# Reading a minibinder's interface with a gamma carbonic anhydrase family protein

The target is a gamma carbonic anhydrase family protein from Bacillota, possibly one domain of it: MDKIILPYRGKSPTIDPTAFIAPSAAVIGDVTIGAGSSVWFGAVVRGDFQPITIGSNTNIQENATIHVMRDVPVEIGDSVLIGHNAVVHCSKIGGNTLIGMGSIVMGYSEIGENVVIGAGTFLPQHKKIPSNSLVFGSPAQIVRALRDDEIEALQAAAANYAELAAEYQKMIEELK

The starting design is a minibinder of 76 residues: GDEEEALVDLMLGFKSDPEKREELKDLARRYDPAGDFADVHFEILEGMDPDSPRDVAIIREQARAFLEFIRRQRRR

Modelled complex:
Amino acid sequence: MDKIILPYRGKSPTIDPTAFIAPSAAVIGDVTIGAGSSVWFGAVVRGDFQPITIGSNTNIQENATIHVMRDVPVEIGDSVLIGHNAVVHCSKIGGNTLIGMGSIVMGYSEIGENVVIGAGTFLPQHKKIPSNSLVFGSPAQIVRALRDDEIEALQAAAANYAELAAEYQKMIEELK
Amino acid sequence: GDEEEALVDLMLGFKSDPEKREELKDLARRYDPAGDFADVHFEILEGMDPDSPRDVAIIREQARAFLEFIRRQRRR
């Protein structure tokens, strides 16, 4: 099973050579993916109507979907974790942030740096989540500020995922 | 269901009960062997108050989401 990298209307993804795109993942259109980032099995990143910019050491885990609104680009920072089966339709996600597994983040919403969106969270359209927030619920509620050790755990998790991605990239290349 | 309540019990006891803490860690490692997502979740559980009705409700939401993920892995 091969990865799917497709242009849309003359715009092709720009993917750093160190980024890992898993077999069965799809990256379409005007998408930029930075160094050490990864797109895991079954995930879809579709930048057809607007650009999607993904920073460094960011992971988009299994079966997650990142798609644009028709009129606003998507900016995703460095060291972001996009959990399994998450749906990302927002405008901005700051660095060192976790989008918990199974969460839905709706359009025109902006999420700051050092944020945890808990598993299964539904974030409605047009919401602004300030940096350093812990967020849960359907609809989403800010529960408290993150502690320093929680912020450190996010950085460690992103770094560990980047290391895992490099290992997978090497292993898959060796099977050729 | 019974699986949801069992998982909630482990999460509520994570901070104060070493056996429940270790059992939850083993469960997470089994279904998320990459492991690093689980470490963030464990740090967040350290900040939860099992006597807070709000925090208990959040923990139930997290248990449901994780259980759905586990069940999805089983149906593959």
């Amino acid at each position: 099973m091969d990865k799917i990298i497709l242009p849309y209307r003359g715009k092709s993804p720009t993917i750093d050579p160190t980024a890992f795109i898993a077999p069965s993942a799809a990256v379409i259109g005007d998408v930029t993916i930075g160094a050490g980032s990864s797109v895991w099995f079954g995930a879809v990143v579709r930048g057809d109507f607007q650009p999607i910019t993904i920073g460094s050491n960011t992971n988009i885990q299994e079966n997650a979907t990142i798609h644009v609104m028709r009129d606003v680009p998507v900016e995703i920072g460095d060291s972001v974790l996009i959990g399994h089966n998450a749906v990302v339709h927002c405008s901005k996600i700051g660095g060192n942030t976790l989008i918990g597994m199974g969460s839905i983040v709706m359009g025109y919403s902006e999420i700051g740096e050092n944020v945890v969106i808990g598993a299964g969270t539904f974030l409605p359209q047009h919401k602004k989540i300030p940096s350093n927030s812990l967020v849960f619920g359907s609809p989403a509620q800010i529960v408290r500020a993150l502690r320093d050790d929680e912020i450190e755990a996010l950085q460690a998790a992103a770094a560990n995922y980047a290391e895992l991605a490099a290992e997978y990239q090497k292993m898959i290349e060796e099977l050729k | 269901g019974d699986e949801e309540e069992a998982l909630v019990d482990l999460m509520l006891g994570f901070k104060s009960d070493p056996e429940k803490r270790e059992e939850l860690k083993d469960l997470a490692r089994r279904y998320d062997p990459a492991g690093d997502f689980a470490d963030v979740h464990f740090e967040i559980l350290e900040g939860m108050d099992p006597d807070s009705p709000r925090d208990v409700a959040i923990i139930r939401e997290q248990a449901r989401a994780f259980l759905e993920f586990i069940r999805r892995q089983r149906r593959r």

The target site combines hydrophobic strand residues (Leu98, Val116, Leu134, Phe136), a flanking helix (Ala153, Leu154, Ala157) and loops bearing His84, Met101 and Ala119. The binder covers it mainly with helices 3 and 4. All structures and outcomes here are predictions from a model, and none has been checked by experiment. Each candidate is built on the running best and compared with it.

## Helix 3 and the loop before it

The binder's Phe37 rests on target Leu98 and Met101, its Glu46 grazes target Arg147, and its Arg54 lies against target Val143. What does F37Y/E46S/R54M do?

It makes a poorer predicted binder, so the starting design stays. No reliable placement emerges to explain why, though burying a tyrosine hydroxyl among hydrophobic side chains could be costly.

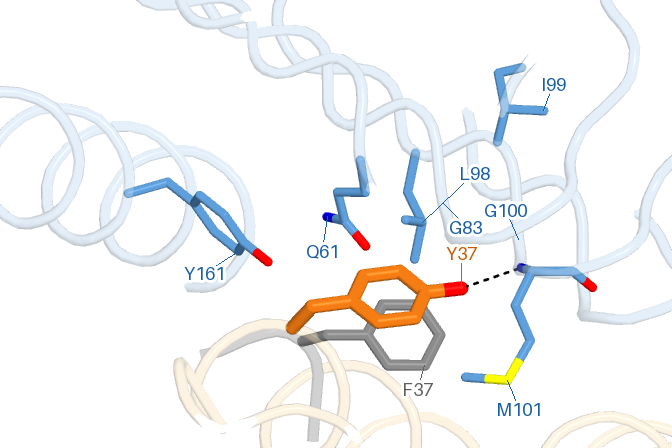
F37Y near target Leu98, Met101 and Tyr161, with the old side chain gray, the new one orange and target residues blue. These views use one predicted model apiece and draw its polar contacts as dashes; some don't hold up in repeat predictions, and the text doesn't count them.

The binder's Asp36 touches target Ala157 and hydrogen-bonds to Asn160, while its Glu61, on helix 4, only brushes target Phe136 and Gly137. How does D36G/E61Q fare?

It is superior by the score and becomes the running best. Binder Gly36 makes little contact, and Met48 leaves target Phe136. Binder Gln61, however, hydrogen-bonds to target Thr121 and the backbones of Ala119 and Gly137, and rests against Gly120 and Phe136. An amide can donate hydrogen bonds that a carboxylate cannot, a plausible advantage, although either change may contribute.

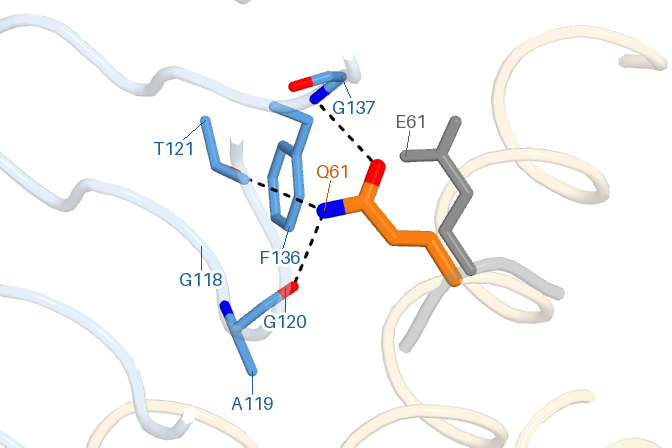
E61Q among target Ala119, Gly120, Thr121, Phe136 and Gly137.

Binder Gly36 now skims target Ala157 and Tyr161, and binder Arg72 hydrogen-bonds to target Asn85. What follows from two aromatic rings, G36F/R72Y?

They are expected to hurt greatly and are dropped. The complex is too uncertain to read, but the loop may lack room for a ring at position 36.

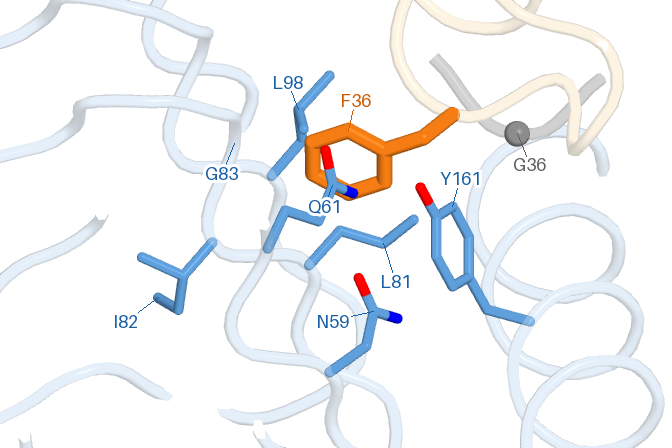
G36F laid onto the earlier design's pose, near target Leu81, Leu98 and Tyr161.

Binder Val40 nestles among target Leu98, Ala153 and Leu154, while binder Arg54 now scarcely reaches target Val143. How does V40Y/R54M compare?

It is a far poorer predicted binder, with no dependable pose. Tyrosine is probably too large for the space valine fills, though its effect is not isolated.

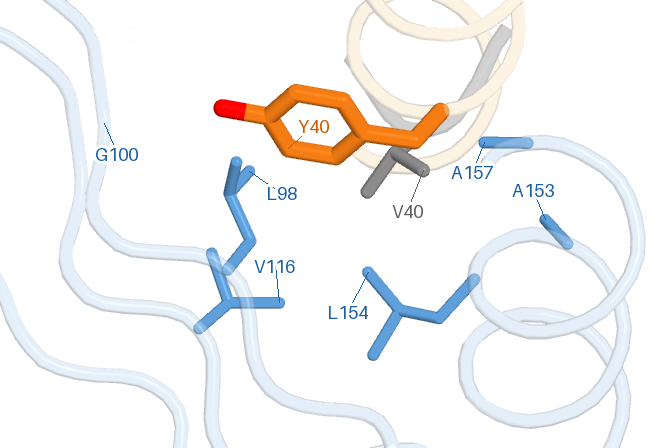
V40Y beside target Leu98, Val116, Ala153 and Leu154.

Binder Glu43 makes a backbone hydrogen bond to target Arg147, touches Ala153 and sits near the like-charged Asp149. Binder Ile44 contacts target Val116, Leu134 and Glu150. What if E43D/I44V shortens both?

The candidate is inferior by the score. Its Asp43 keeps the bond and the charge conflict but loses target Ala153, and its Val44 trades isoleucine's partners for target Phe136. Thinner packing is the likely cost.

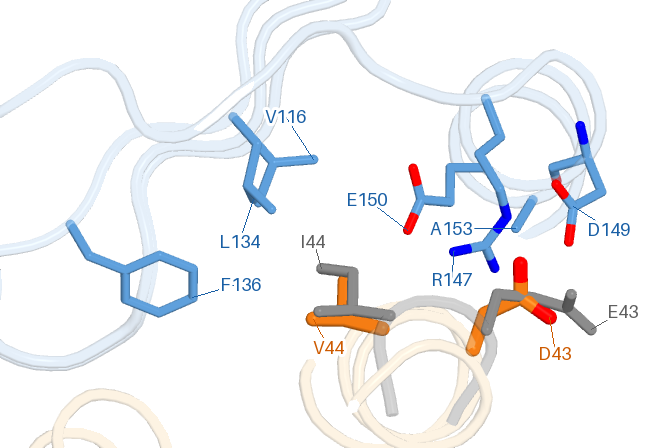
E43D/I44V with target Val116, Leu134, Phe136, Arg147 and Asp149.

Binder Phe37 still lies on target Leu98 and Met101, and binder Ile44 on target Val116, Leu134 and Glu150. Where does F37Y/I44G lead?

It is expected to hurt badly, leaving D36G/E61Q as the running best. The binder cannot be placed with confidence, perhaps because glycine removes a whole hydrophobic side chain while tyrosine adds polarity nearby.

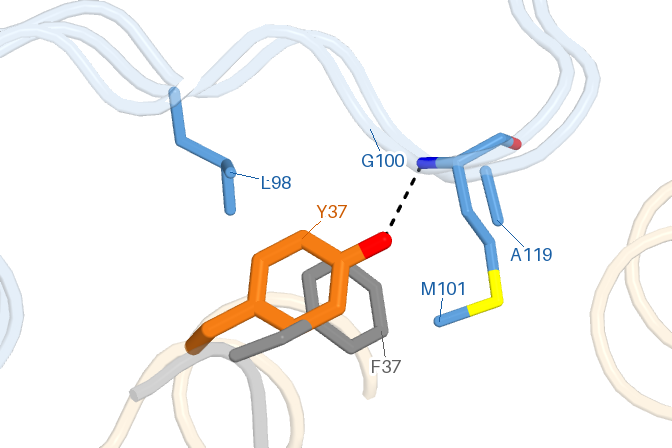
F37Y beside target Leu98, Gly100, Met101 and Ala119.

## The end of helix 4 and the face of helix 3

Binder Ala65 sits against target Ala119, and binder Arg72 bonds to target Asn85. What is the effect of A65L/R72N?

The candidate is far inferior by the score and yields no trustworthy contacts. Leucine may crowd the target loop, or asparagine may fall short of its partner.

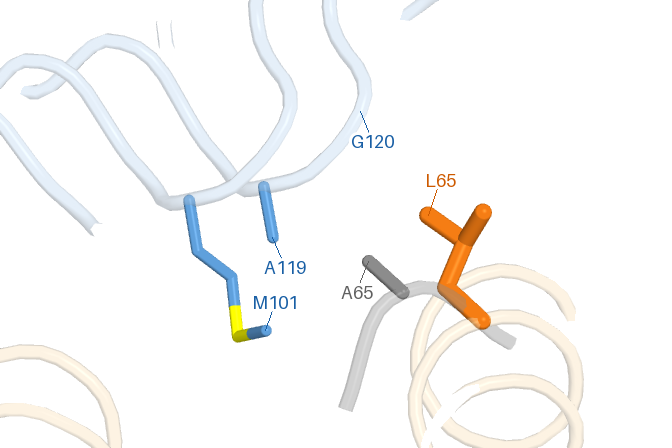
A65L facing target Met101, Ala119 and Gly120.

V40A/R72I trims the binder valine that meets target Leu98, Ala153 and Leu154, and replaces the arginine bonded to target Asn85. How does the design respond?

It becomes a much poorer predicted binder, and its position is unresolved. Alanine could leave a gap, and isoleucine's side chain cannot hydrogen-bond, so both changes are suspects.

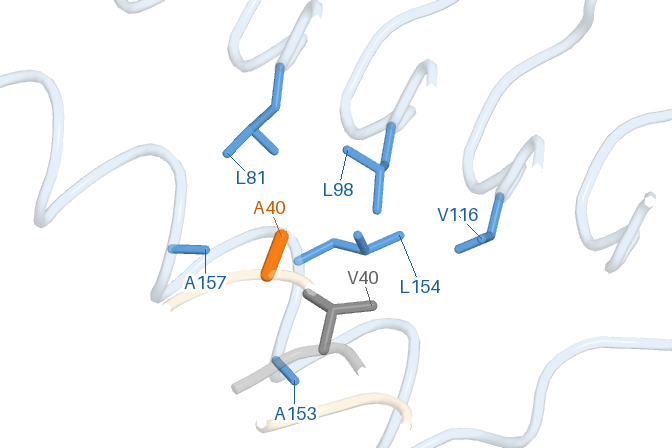
V40A among target Leu98, Val116, Ala153 and Leu154.

Binder Glu43 still bonds to target Arg147 and touches Ala153 near Asp149, while binder Phe69 leans on target His84 and Met101. What comes of E43P/F69Y?

This is a better predicted binder, and both changes are carried forward. Pro43 keeps the backbone bond, and Tyr69 keeps the ring's partners. Elsewhere, binder Asp39 gains target Ala157, binder Val40 exchanges target Ala153 for Val116, and binder His41 bonds to the target's Ala119 backbone, while binder Phe37 loses target Leu98. Relief of charge repulsion or a small reseating of helix 3 may explain the gain, but the changes are not separated.

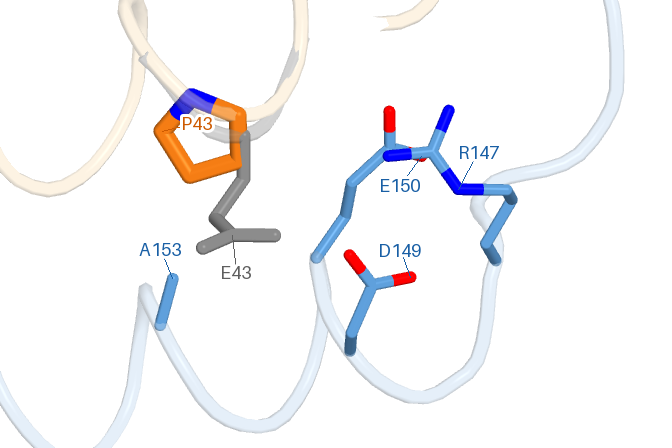
E43P near target Arg147, Asp149, Glu150 and Ala153.

The binder's Phe37 now touches target Met101, its Pro43 bonds to target Arg147, and its Gln62 rests on target Phe136. Does F37Y/P43A/Q62E help or hurt?

It is expected to hurt. Yet Tyr37 adds target Leu98 and Ala119, Ala43 adds target Glu150, and Glu62 bonds to the target's Ala119 backbone. The contacts just gained by binder Asp39, Val40 and His41 disappear, which may outweigh the additions.

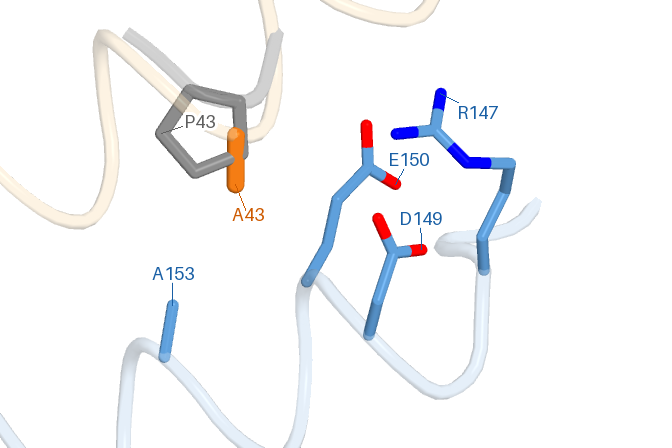
P43A near target Arg147, Asp149, Glu150 and Ala153.

## Around the target's Ala119 loop

Binder Gln61 hydrogen-bonds to target Ala119, Thr121 and Gly137, whereas binder Arg54 only grazes target Val143. What happens with R54I/Q61I?

The result is far inferior by the score, without a credible pose. Isoleucine cannot reproduce glutamine's side-chain bonds, which makes position 61 the likelier cause.

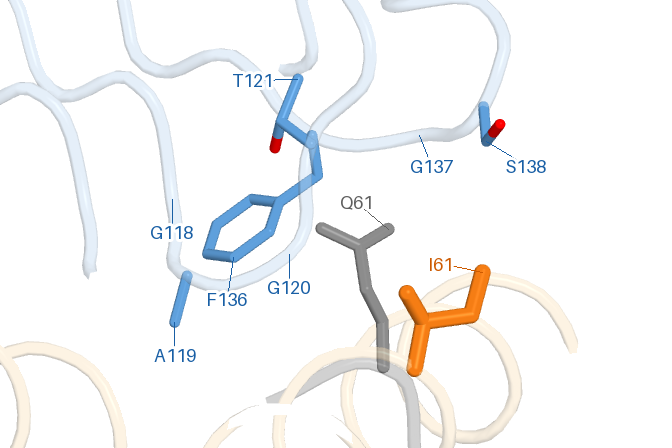
Q61I laid onto the earlier design's pose, beside target Ala119, Thr121 and Gly137.

G47L/Q61F enlarges a binder glycine that brushes target Arg147 and puts a ring where glutamine bonds to those same loops. How does this pair do?

It is a far poorer predicted binder, with no settled arrangement on the target. Lost hydrogen bonds are again plausible, as is crowding by either new side chain.

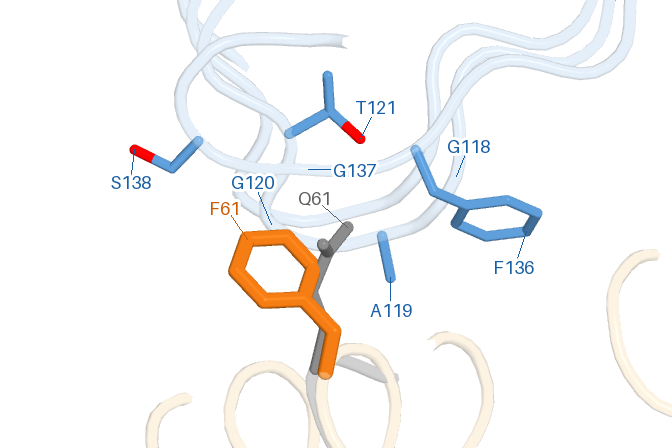
Q61F beside target Ala119, Gly120, Thr121 and Gly137.

Binder Asp39 touches target Ala157 and bonds to Asn160. Binder Val40 meets target Leu98, Val116 and Leu154, and binder His41 bonds to the target's Ala119 backbone. What does D39Y/V40A/H41I bring?

It is inferior by the score. Tyr39 preserves aspartate's contacts, but Ala40 hardly reaches the target's leucines and Ile41 has no lasting partner. Binder Gln61 and Gln62 gain bonds to the target backbone, apparently too little to offset the losses.

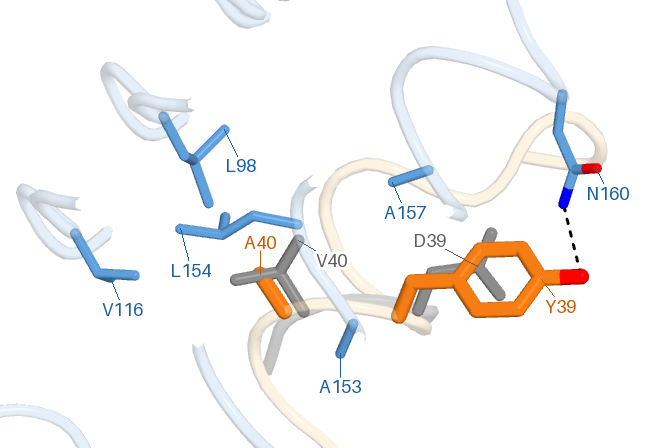
D39Y/V40A with target Leu98, Leu154, Ala157 and Asn160.

Binder Ile58 spans target Phe136 and Val143, and binder Tyr69 covers target His84 and Met101. How does I58V/Y69F compare?

It is about level by the score, and the running best stays. Val58 loses target Val143, which binder Arg54 picks up, while Phe69 retains both partners. The tyrosine hydroxyl seems to matter little, unless the changes offset each other.

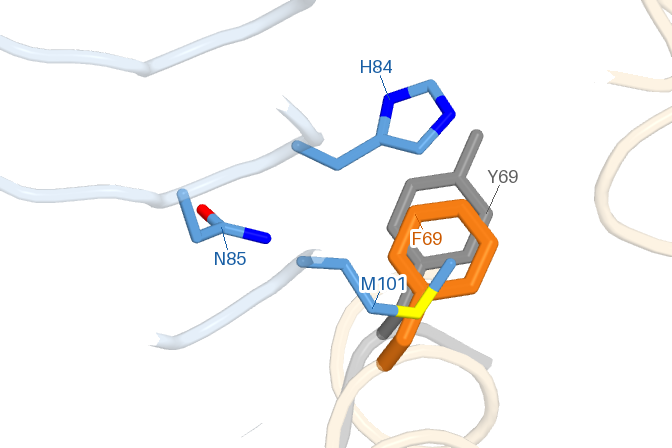
Y69F beside target His84, Asn85 and Met101.

## The rims and the central loops

Binder Ala34, in a loop, touches target Tyr161, and binder Phe66, on helix 4, presses on target Met101. What results from A34R/F66N?

The pair is expected to hurt severely. Arg34 reaches target Trp40, Tyr161 and Leu164 and forms a salt bridge with target Glu62, but Asn66 retains only slight contact with target Met101. New contacts at the rim probably cannot repay lost hydrophobic packing at the centre.

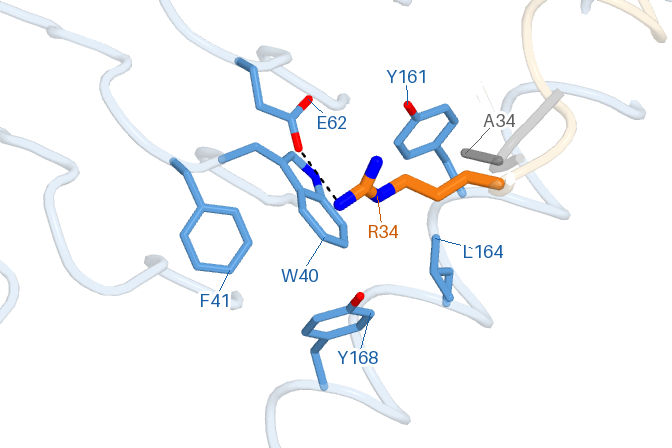
A34R among target Trp40, Glu62, Tyr161 and Leu164.

Binder Gln61 bonds to target Ala119, Thr121 and Gly137, while binder Tyr69 rests on target His84 and Met101. Where does Q61W/Y69F stand?

It is far inferior by the score. Trp61 keeps the bond to target Ala119 and lies along Gly120, Gly137 and Ser138, but loses the other bonds. Phe69 keeps its partners and was tolerated alongside I58V, so tryptophan is the likely cause.

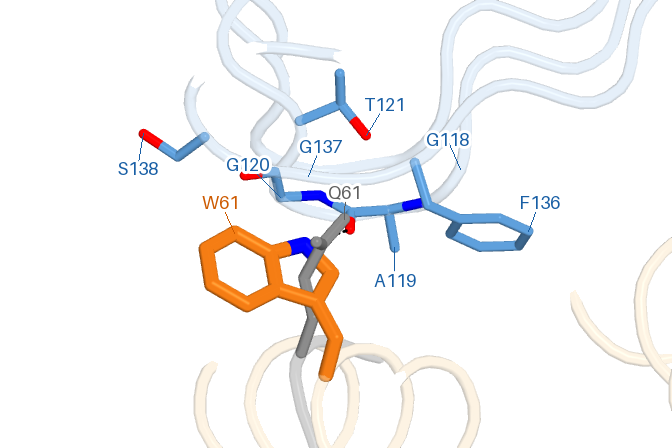
Q61W beside target Ala119, Gly120, Gly137 and Ser138.

F37Y/Q61N adds a hydroxyl to the binder ring on target Met101 and shortens the amide side chain bonded to target Ala119, Thr121 and Gly137. What do these changes do?

They give a much poorer predicted binder. Tyr37 still touches target Met101, but Asn61 holds no consistent contact. Reach appears to matter as well as chemistry, though tyrosine may share the blame.

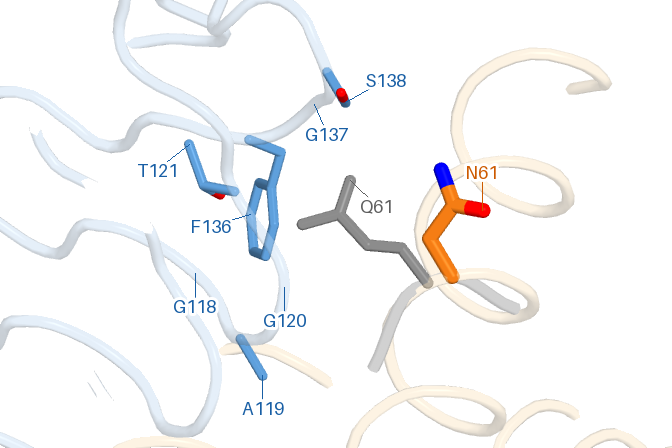
Q61N near target Ala119, Gly120, Thr121 and Gly137.

The binder's His41 bonds to the target's Ala119 backbone, its Arg54 skims target Val143, and its Arg72 now simply rests against target Asn85. How does H41L/R54H/R72Q fare?

It is expected to help and becomes the running best. Neither Leu41 nor His54 steadily touches the target, but Gln72 hydrogen-bonds to target Asn85. Binder Gln62 now bonds to the backbone of target Ala119 and binder Phe37 touches that residue, while binder Asp39 loses target Ala157. The new bonds may underlie the gain, but no single change can be credited.

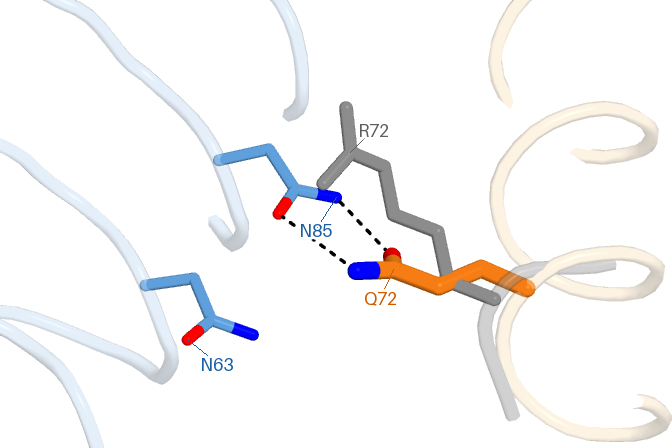
R72Q beside target Asn63 and Asn85.

## The whole interface

The overall best carries D36G/H41L/E43P/R54H/E61Q/F69Y/R72Q. It is a far better predicted binder than the start, with a confidently modelled interface.

Its sequence is: GDEEEALVDLMLGFKSDPEKREELKDLARRYDPAGGFADVLFPILEGMDPDSPHDVAIIRQQARAFLEYIRQQRRR

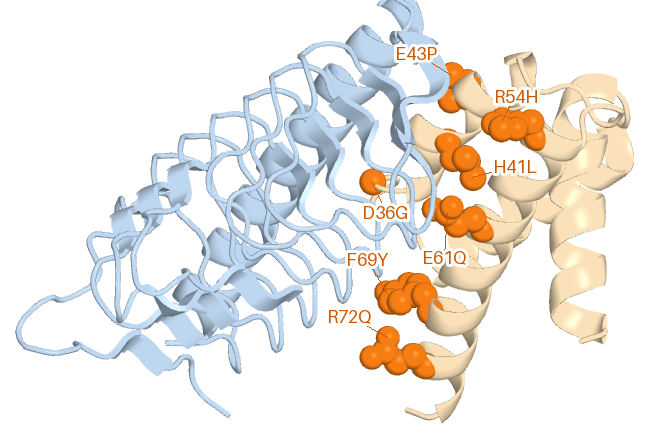
The final complex, with the target pale blue, the binder pale orange and side chains that differ from the start as orange spheres.

Because changes always came in groups, the preferences of individual positions are inferences. The predictions favor a closely fitted hydrophobic centre. On helix 3, that means binder Phe37 on target Met101 and Ala119, binder Val40 among target Leu98, Val116 and Leu154, and binder Ile44 on target Leu134 and Glu150. On helix 4, it means an aliphatic residue at 58 over target Phe136, a small Ala65 against target Ala119, and aromatic rings at 66 and 69 around target Met101.

Toward the target's loops, they favor neutral amides of sufficient reach, above all binder Gln61, along with Gln62 and Gln72. They also favor designs with glycine at binder position 36 and proline at 43, which removes an acid from beside target Asp149. They disfavor designs that enlarge positions 36, 40 or 65, shrink 40, 44 or 66, put tyrosine at 37, or replace Gln61 with a shorter or hydrophobic side chain.